# Editing a minibinder against a Bacteroidota isoleucyl-tRNA synthetase

The target is isoleucyl-tRNA synthetase from Bacteroidota, possibly just one domain of it.

Target sequence: MALDITISDELREEGIARELVNRIQNLRKDSGLDVTDKIKLSIQQHEAINGAVEKHKGYIGAQTLAAEVKLVEKCNESTSVTVELETDLETAIFIEKL

Starting minibinder: QLNEFEAFDLARRVLERVIGERPEEERRRLEAVYLMLLSYFYKEVYRRGLSEEEAERFAREMVRRELQ

Backbone model:
């Protein structure tokens, strides 16, 4: 029971981290960035996402060339992009080219 | 074979060790491109299924070429 729940949480967090990378890479492409451009990355906090981001910041940063990966209380609605990470789980991301 | 998160951790540990052995001037130069080196190196570790020993040899050569 407890072990099964712990493994499920770890797998969910890995999945969230992987999907975040996927969505950020799409946003880089849609924003016209070169493959070598570095960014600063803001991710809108959400109780289901926060653990995944904190645990996997290094992975997310390296995979998206983000020199900074920050959880923020709220992204600016006019400049951020809403992304779906799982069924019924959304957040906002914002990238800034360095 | 390591999964992608385990491969990333191996790559990070190896690269930090290899860079840490360099003189301060070289470390500053490598820091400017660290994210690019780590991203490339991790993908090679994962794609090829490199052992730690193989990863270390790869990282040393990669760093050597970068410093030329």
């Amino acid at each position: 029971m407890a072990l099964d729940i712990t493994i499920s949480d770890e797998l969910r967090e890995e999945g969230i981290a992987r999907e975040l990378v996927n969505r950020i890479q799409n946003l880089r492409k849609d924003s016209g960035l070169d493959v070598t451009d570095k960014i600063k990355l803001s991710i809108q906090q959400h109780e289901a996402i926060n653990g995944a981001v904190e645990k996997h910041k290094g992975y997310i940063g390296a995979q998206t060339l983000a020199a900074e990966v920050k959880l923020v209380e709220k992204c600016n609605e006019s400049t951020s992009v809403t992304v779906e990470l799982e069924t019924d789980l959304e957040t906002a991301i914002f990238i800034e080219k360095l | 074979q390591l999964n992608e998160f385990e491969a990333f951790d191996l790559a990070r540990r190896v690269l930090e060790r290899v860079i840490g052995e360099r003189p301060e001037e070289e470390r500053r130069r490598l820091e400017a491109v660290y994210l690019m080196l780590l991203s490339y190196f991790y993908k090679e570790v994962y794609r090829r299924g490199l052992s730690e020993e193989e990863a270390e040899r790869f990282a040393r050569e990669m760093v050597r070429r970068e410093l030329q």

All structures and binding effects here were computed, not measured.

## Variant 1

The binder's Leu35 was changed to Met and its Leu38 to Ile. Both sat in the second helix, resting against the target's Leu65 and Ala62, respectively.

The pair was predicted to make the binder bind worse, and the starting design remained the template for further edits. No reliable bound structure emerged, and the effects of the two edits could not be separated.

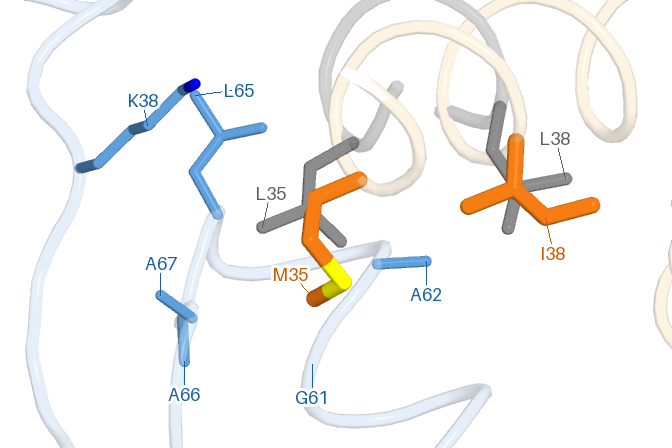
Leu35 to Met and Leu38 to Ile near target Ala62 and Leu65, with old side chains gray, new ones orange and target residues blue. Dashes in these pictures mark polar contacts in a single prediction; the text counts only contacts that most of the models share.

## Variant 2

Leu35 to Tyr was paired with Ser39 to Asn. Leu35 had leaned on the target's Leu65, while Ser39 only grazed its Ala62 and Gln63.

These edits seemed unfavorable to predicted binding and were dropped. The binder's placement became uncertain. Both side chains grew, so crowding at either position was a possible cause.

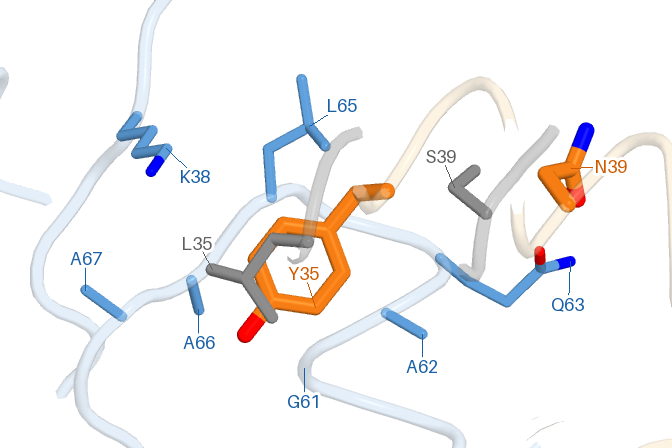
Leu35 to Tyr and Ser39 to Asn near target Ala62, Gln63 and Leu65.

## Variant 3

Leu35 to Ile came with Met36 to Tyr. Leu35 had contacted the target's Leu65, and Met36 had brushed its Thr36 and Leu65.

The bottom line was improved predicted binding, and this variant became the template. Ile35 reached the target's Lys38, Leu65 and Ala66. Tyr36 lay against the target's Thr36, Lys38 and Leu65 and hydrogen-bonded to the Thr36 backbone. Broader coverage of these loops probably outweighed the loss of a backbone hydrogen bond from the binder's Ala32 to target Lys38.

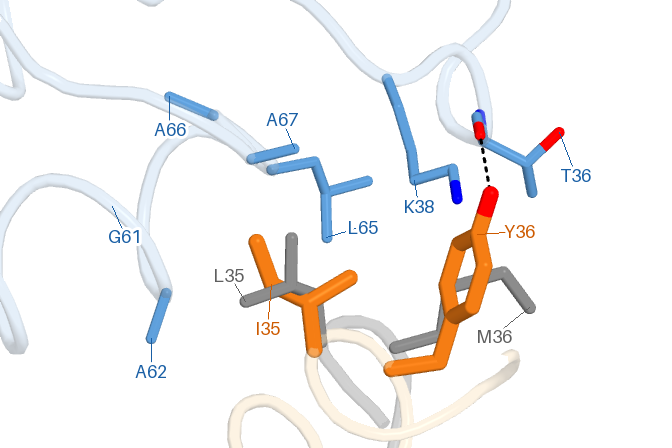
Leu35 to Ile and Met36 to Tyr near target Thr36, Lys38, Leu65 and Ala66.

## Variant 4

Near the binder's N-terminus, Asn3 went to Arg and Phe5 to Asn. Asn3, in a loop, had skimmed the target's Glu14. Phe5, in the first helix, had nestled among the target's Glu14, Ala17, Arg18, His56 and Tyr59.

The computed affinity trailed the template's by a wide margin, and neither edit was kept. No credible complex was found. A small polar Asn would struggle to fill the ring's place, though Arg3 may also have hurt.

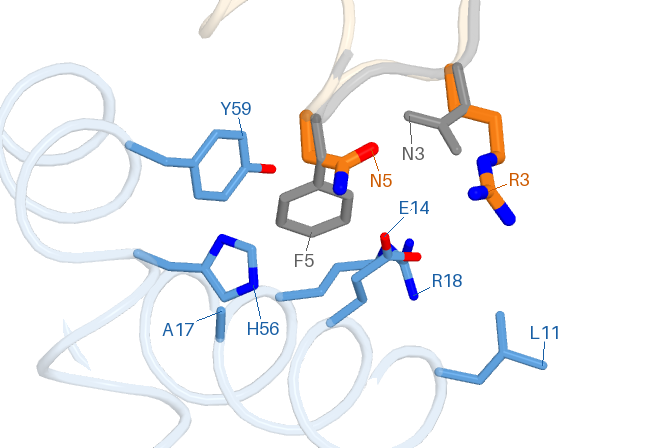
Phe5 to Asn and Asn3 to Arg near target Glu14, Ala17, Arg18, His56 and Tyr59.

## Variant 5

Ser39 to Ala was combined with Tyr42 to Trp. In the current template, Ser39 hydrogen-bonded to the backbone of the target's Ala62, and Tyr42 lay against its Tyr59 and Gln63.

The predicted call was worse, so the template stood. Trp42 kept the same partners, but Ala39 made only faint contact with target Ala62 and Leu65. Losing the serine's hydrogen bond was a plausible cause, as was the extra bulk at 42.

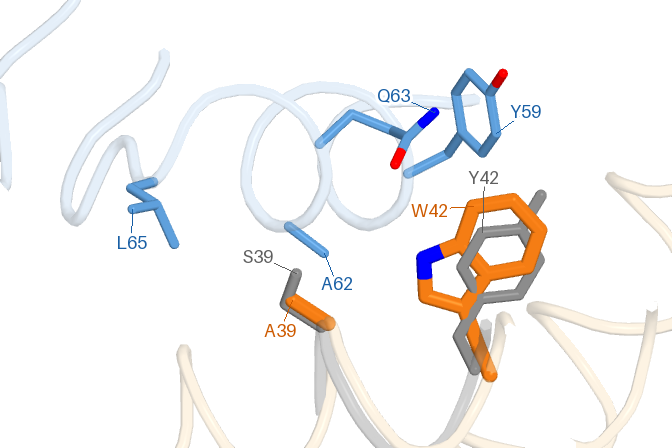
Tyr42 to Trp and Ser39 to Ala near target Tyr59, Ala62, Gln63 and Leu65.

## Variant 6

Phe8 to Val accompanied Tyr42 to Phe. Phe8, in the binder's first helix, had covered the target's Gly58, Tyr59 and Ala62, while Tyr42 met its Tyr59 and Gln63.

With these edits, the binder was expected to bind far less avidly, and both were discarded. Its position on the target was unresolved. Losing a whole ring at 8 looked more disruptive than losing a hydroxyl at 42.

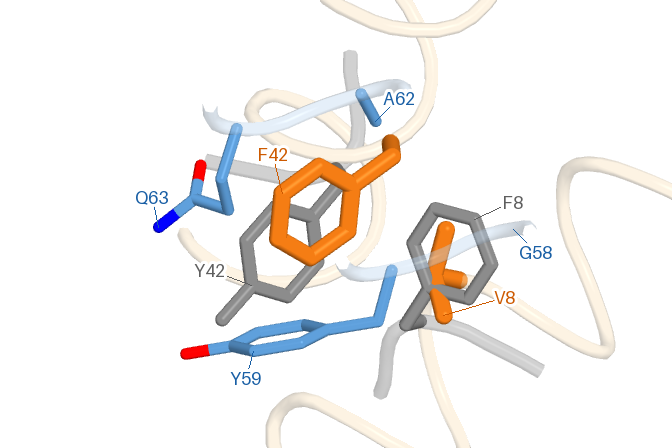
Phe8 to Val and Tyr42 to Phe near target Gly58, Tyr59, Ala62 and Gln63.

## Variant 7

Phe8 to Val was made alone, replacing the ring that lay over the target's Gly58, Tyr59 and Ala62.

This made the binder bind far worse in the prediction, with no dependable structure, and it was not kept. Val8 alone could therefore account for the previous result. Glycine and alanine leave a shallow patch on a helix, which a short, branched valine probably could not cover.

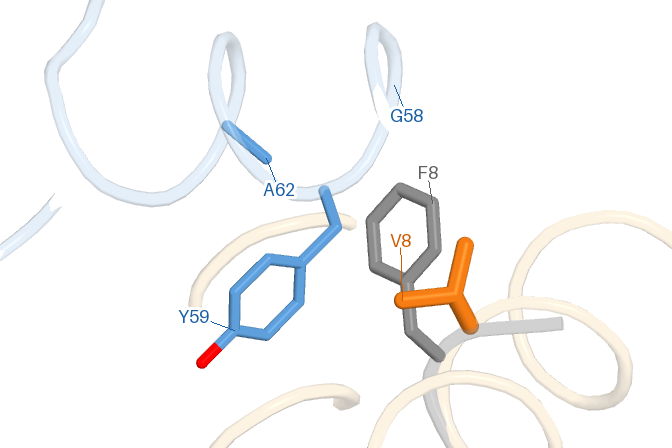
Phe8 to Val near target Gly58, Tyr59 and Ala62.

## Variant 8

Tyr42 went to Gly and Lys43 to Phe. Tyr42 had rested on the target's Tyr59 and Gln63, and Lys43 had just reached that same Gln63.

The combination appeared strongly unfavorable to modelled binding and was set aside. No convincing binding mode remained. Glycine may have loosened the binder's helix, or Phe43 may have suited its polar neighbor poorly.

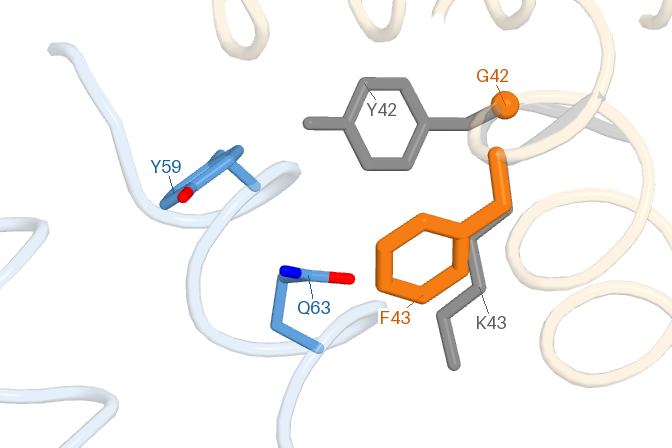
Tyr42 to Gly and Lys43 to Phe near target Tyr59 and Gln63.

## Variant 9

Phe8 to Trp put a larger ring system in place of the one facing the target's Gly58, Tyr59 and Ala62.

The result was much poorer predicted binding, and Phe8 stayed. The complex could not be modelled with confidence. Since both smaller and larger residues had fared badly, the site seemed to demand a particular shape.

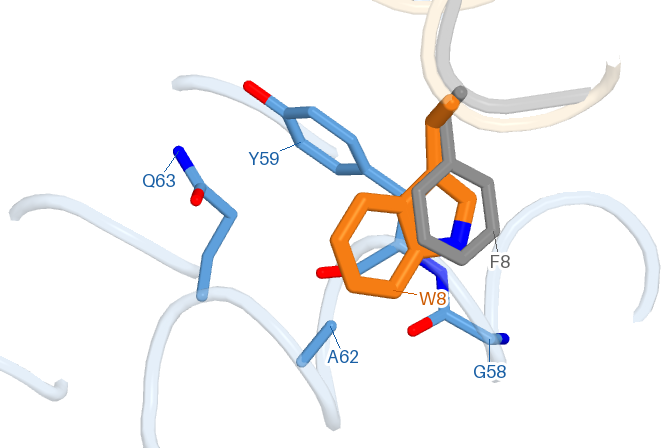
Phe8 to Trp near target Gly58, Tyr59, Ala62 and Gln63.

## Variant 10

Leu38 to Ile was made on its own, at a binder position that pressed against the target's Ala62.

The predicted affinity exceeded the template's, and this variant took over that role. Ile38 itself only grazed Ala62, but the binder's Ser39 now sat snugly against it, perhaps because the helices settled together differently. The same edit had been part of variant 1, so the setback there may have come from Met35 or from the different template.

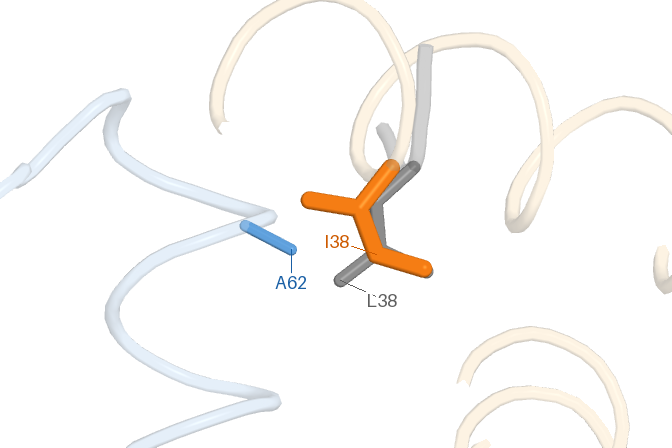
Leu38 to Ile near target Ala62.

## Variant 11

Glu4 to Pro was paired with Phe8 to Tyr. Glu4 had lain against the target's Arg18 and Tyr59, forming a salt bridge with the first and a hydrogen bond with the second. Phe8 had covered target Gly58, Tyr59 and Ala62.

The computed call was far worse, and the template was unchanged. No trustworthy placement was found. Proline could make neither of the glutamate's polar interactions, and Tyr8 added a hydroxyl at an apparently tight site. Either could have been responsible.

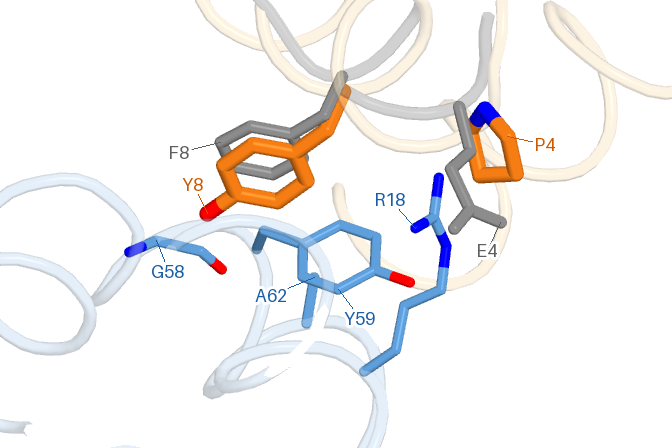
Phe8 to Tyr and Glu4 to Pro near target Arg18, Gly58, Tyr59 and Ala62.

## Variant 12

Tyr42 to Ser replaced the binder ring that lay against the target's Tyr59 and Gln63 with a small polar side chain.

By the prediction, the binder may well have bound more avidly, and the variant became the template. Ser42 made only slight contact with target Ala62, so the contacts did not explain the gain. The ring was evidently dispensable, which suggested that variant 8 had suffered from something else, such as glycine's flexibility or Phe43.

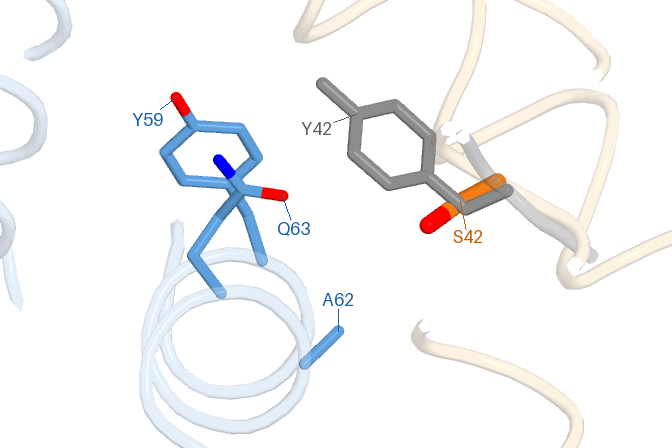
Tyr42 to Ser near target Tyr59, Ala62 and Gln63.

## Variant 13

Tyr36 to Met restored the binder's original residue. The tyrosine had contacted the target's Thr36, Lys38 and Leu65 and hydrogen-bonded to the Thr36 backbone.

The reversal was predicted to make the binder bind worse, so Tyr36 stayed. Met36 still touched Lys38 and Leu65 but lost Thr36 and the hydrogen bond. New contacts from the binder's Ile35 to target Gly61 and Ala67 apparently did not compensate. This isolated a contribution from Tyr36, probably through its reach to that loop backbone.

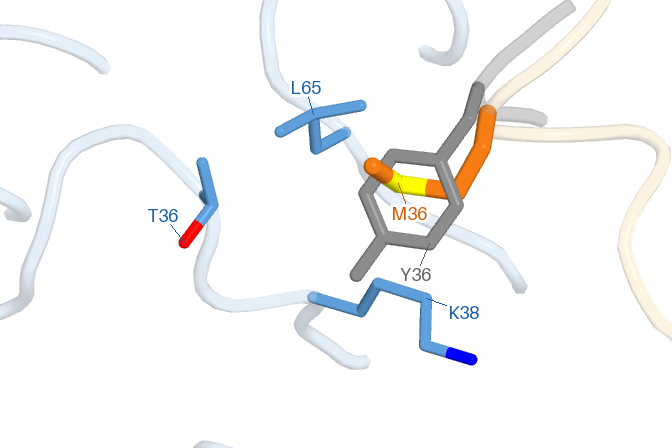
Tyr36 to Met near target Thr36, Lys38 and Leu65.

## Variant 14

Ile35 to Trp enlarged the binder residue tucked against the target's Lys38, Leu65 and Ala66.

The edit seemed highly unfavorable to predicted binding and was dropped. It yielded no reliable complex. With Met and Tyr also appearing here in weaker variants, albeit alongside other edits, the site probably preferred a compact, branched side chain.

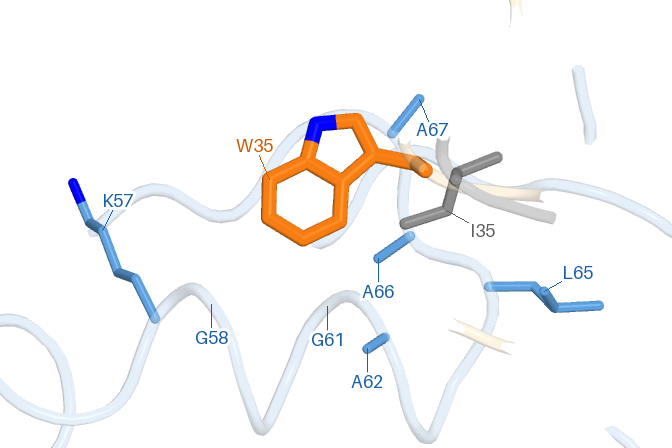
Ile35 to Trp near target Lys38, Leu65 and Ala66.

## Variant 15

Asn3 to Tyr came with Phe5 to Leu. Asn3 had lightly touched the target's Glu14, and Phe5 had sat among its Glu14, Ala17, Arg18, His56 and Tyr59.

The upshot was far poorer computed binding, and neither edit was carried forward. The bound arrangement was uncertain. Leucine, though hydrophobic, may have filled the pocket less well than a flat ring, but its effect could not be separated from that of Tyr3.

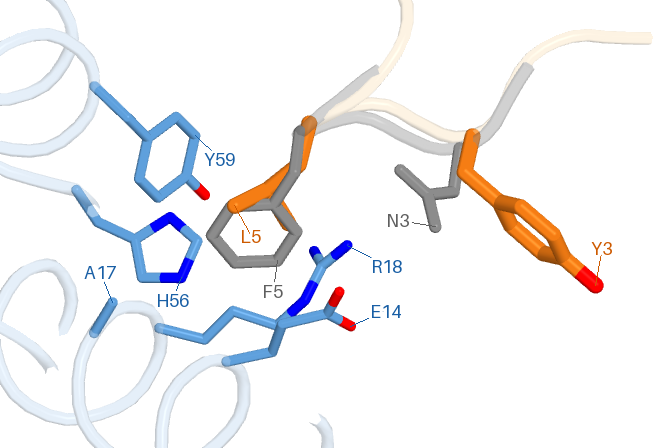
Phe5 to Leu and Asn3 to Tyr near target Glu14, Ala17, Arg18, His56 and Tyr59.

## Variant 16

Phe8 to Met substituted a flexible chain for the ring over the target's Gly58, Tyr59 and Ala62.

The modelled affinity fell far short of the template's, and Phe8 was retained. Again there was no dependable structure. Hydrophobicity alone seemed insufficient, pointing to the size and flatness of the phenyl ring.

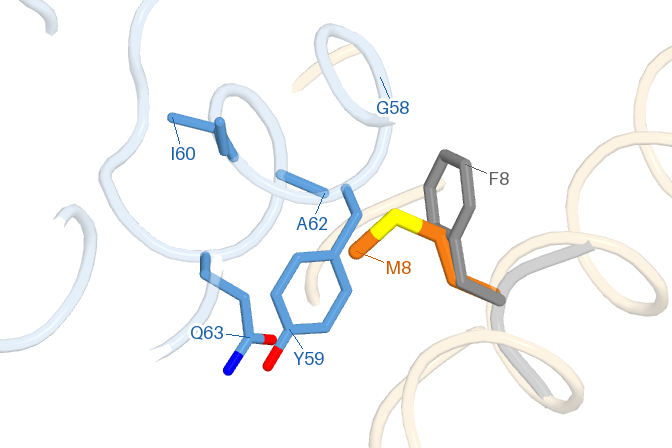
Phe8 to Met near target Gly58, Tyr59 and Ala62.

## Variant 17

Ser39 to Leu altered the binder residue that sat against the target's Ala62 and hydrogen-bonded to its backbone.

The predicted call was much worse, and the edit was discarded. The binder had no well-defined position. Leucine could not form the hydrogen bond and was probably too bulky, consistent with the declines in the paired variants carrying Ala or Asn here.

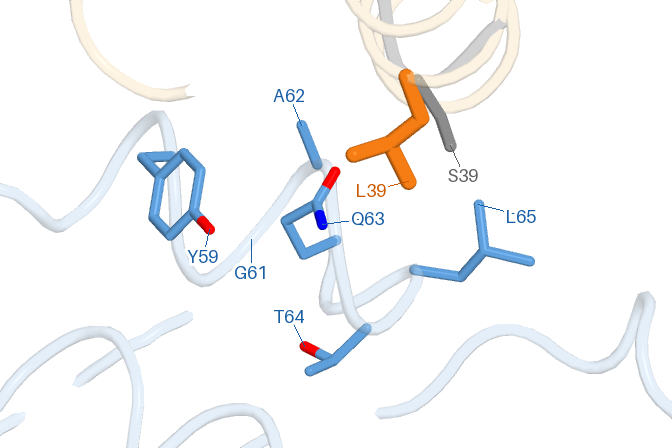
Ser39 to Leu near target Ala62, Gln63 and Leu65.

## Variant 18

Asn3 to Gln added one methylene to a binder loop residue that only skimmed the target's Glu14.

With this edit, the binder was expected to bind far less avidly, and Asn3 stayed. No credible complex emerged, which so slight a contact could not explain. Asparagine often caps the start of a helix, so Asn3 may have steadied the binder's first one. This also meant that the losses in variants 4 and 15 could not be pinned on Phe5.

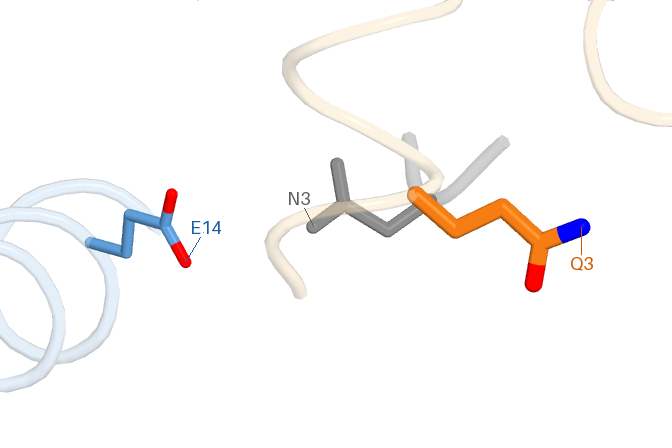
Asn3 to Gln near target Glu14.

## What this target wants from a binder

The best design was variant 12, carrying Leu35 to Ile, Met36 to Tyr, Leu38 to Ile and Tyr42 to Ser. It was predicted to bind far better than the starting design, with a confidently modelled interface.

Final minibinder: QLNEFEAFDLARRVLERVIGERPEEERRRLEAVYIYLISYFSKEVYRRGLSEEEAERFAREMVRRELQ

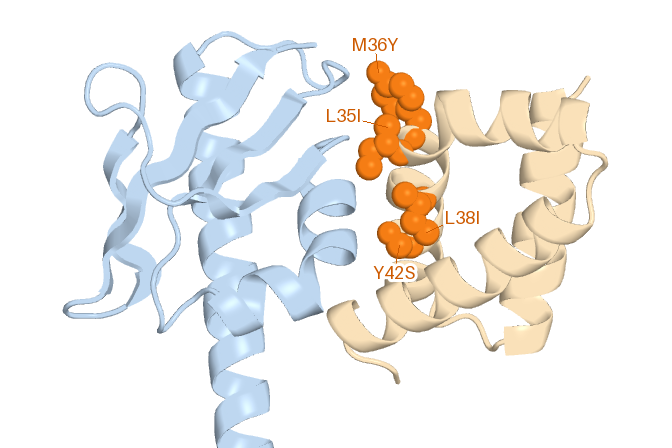
The final complex, with the target pale blue, the binder pale orange and side chains that differ from the start shown as orange spheres.

On the binder's first helix, the predictions favored Phe8 over the target's Gly58, Tyr59 and Ala62, where Val, Trp and Met each caused a large loss. Phe5 filled the pocket formed by target Glu14, Ala17, Arg18, His56 and Tyr59, while the acidic Glu4 bonded to Arg18 and Tyr59. Both looked worth keeping, though neither was edited alone. Asn3 was favored despite its minimal contact.

On the second helix, the predictions favored a compact hydrophobic Ile35 against target Lys38, Leu65 and Ala66. They also favored two hydroxyl-bearing residues that hydrogen-bonded to the target's backbone: the long, aromatic Tyr36 to Thr36 and the small Ser39 to Ala62. Ile38 and Ser42 each improved predicted binding while making little contact themselves.

The changes to avoid, on this computed evidence, were replacing Phe8 or Asn3, adding bulk at 35 or 39, and giving up either of those hydrogen bonds.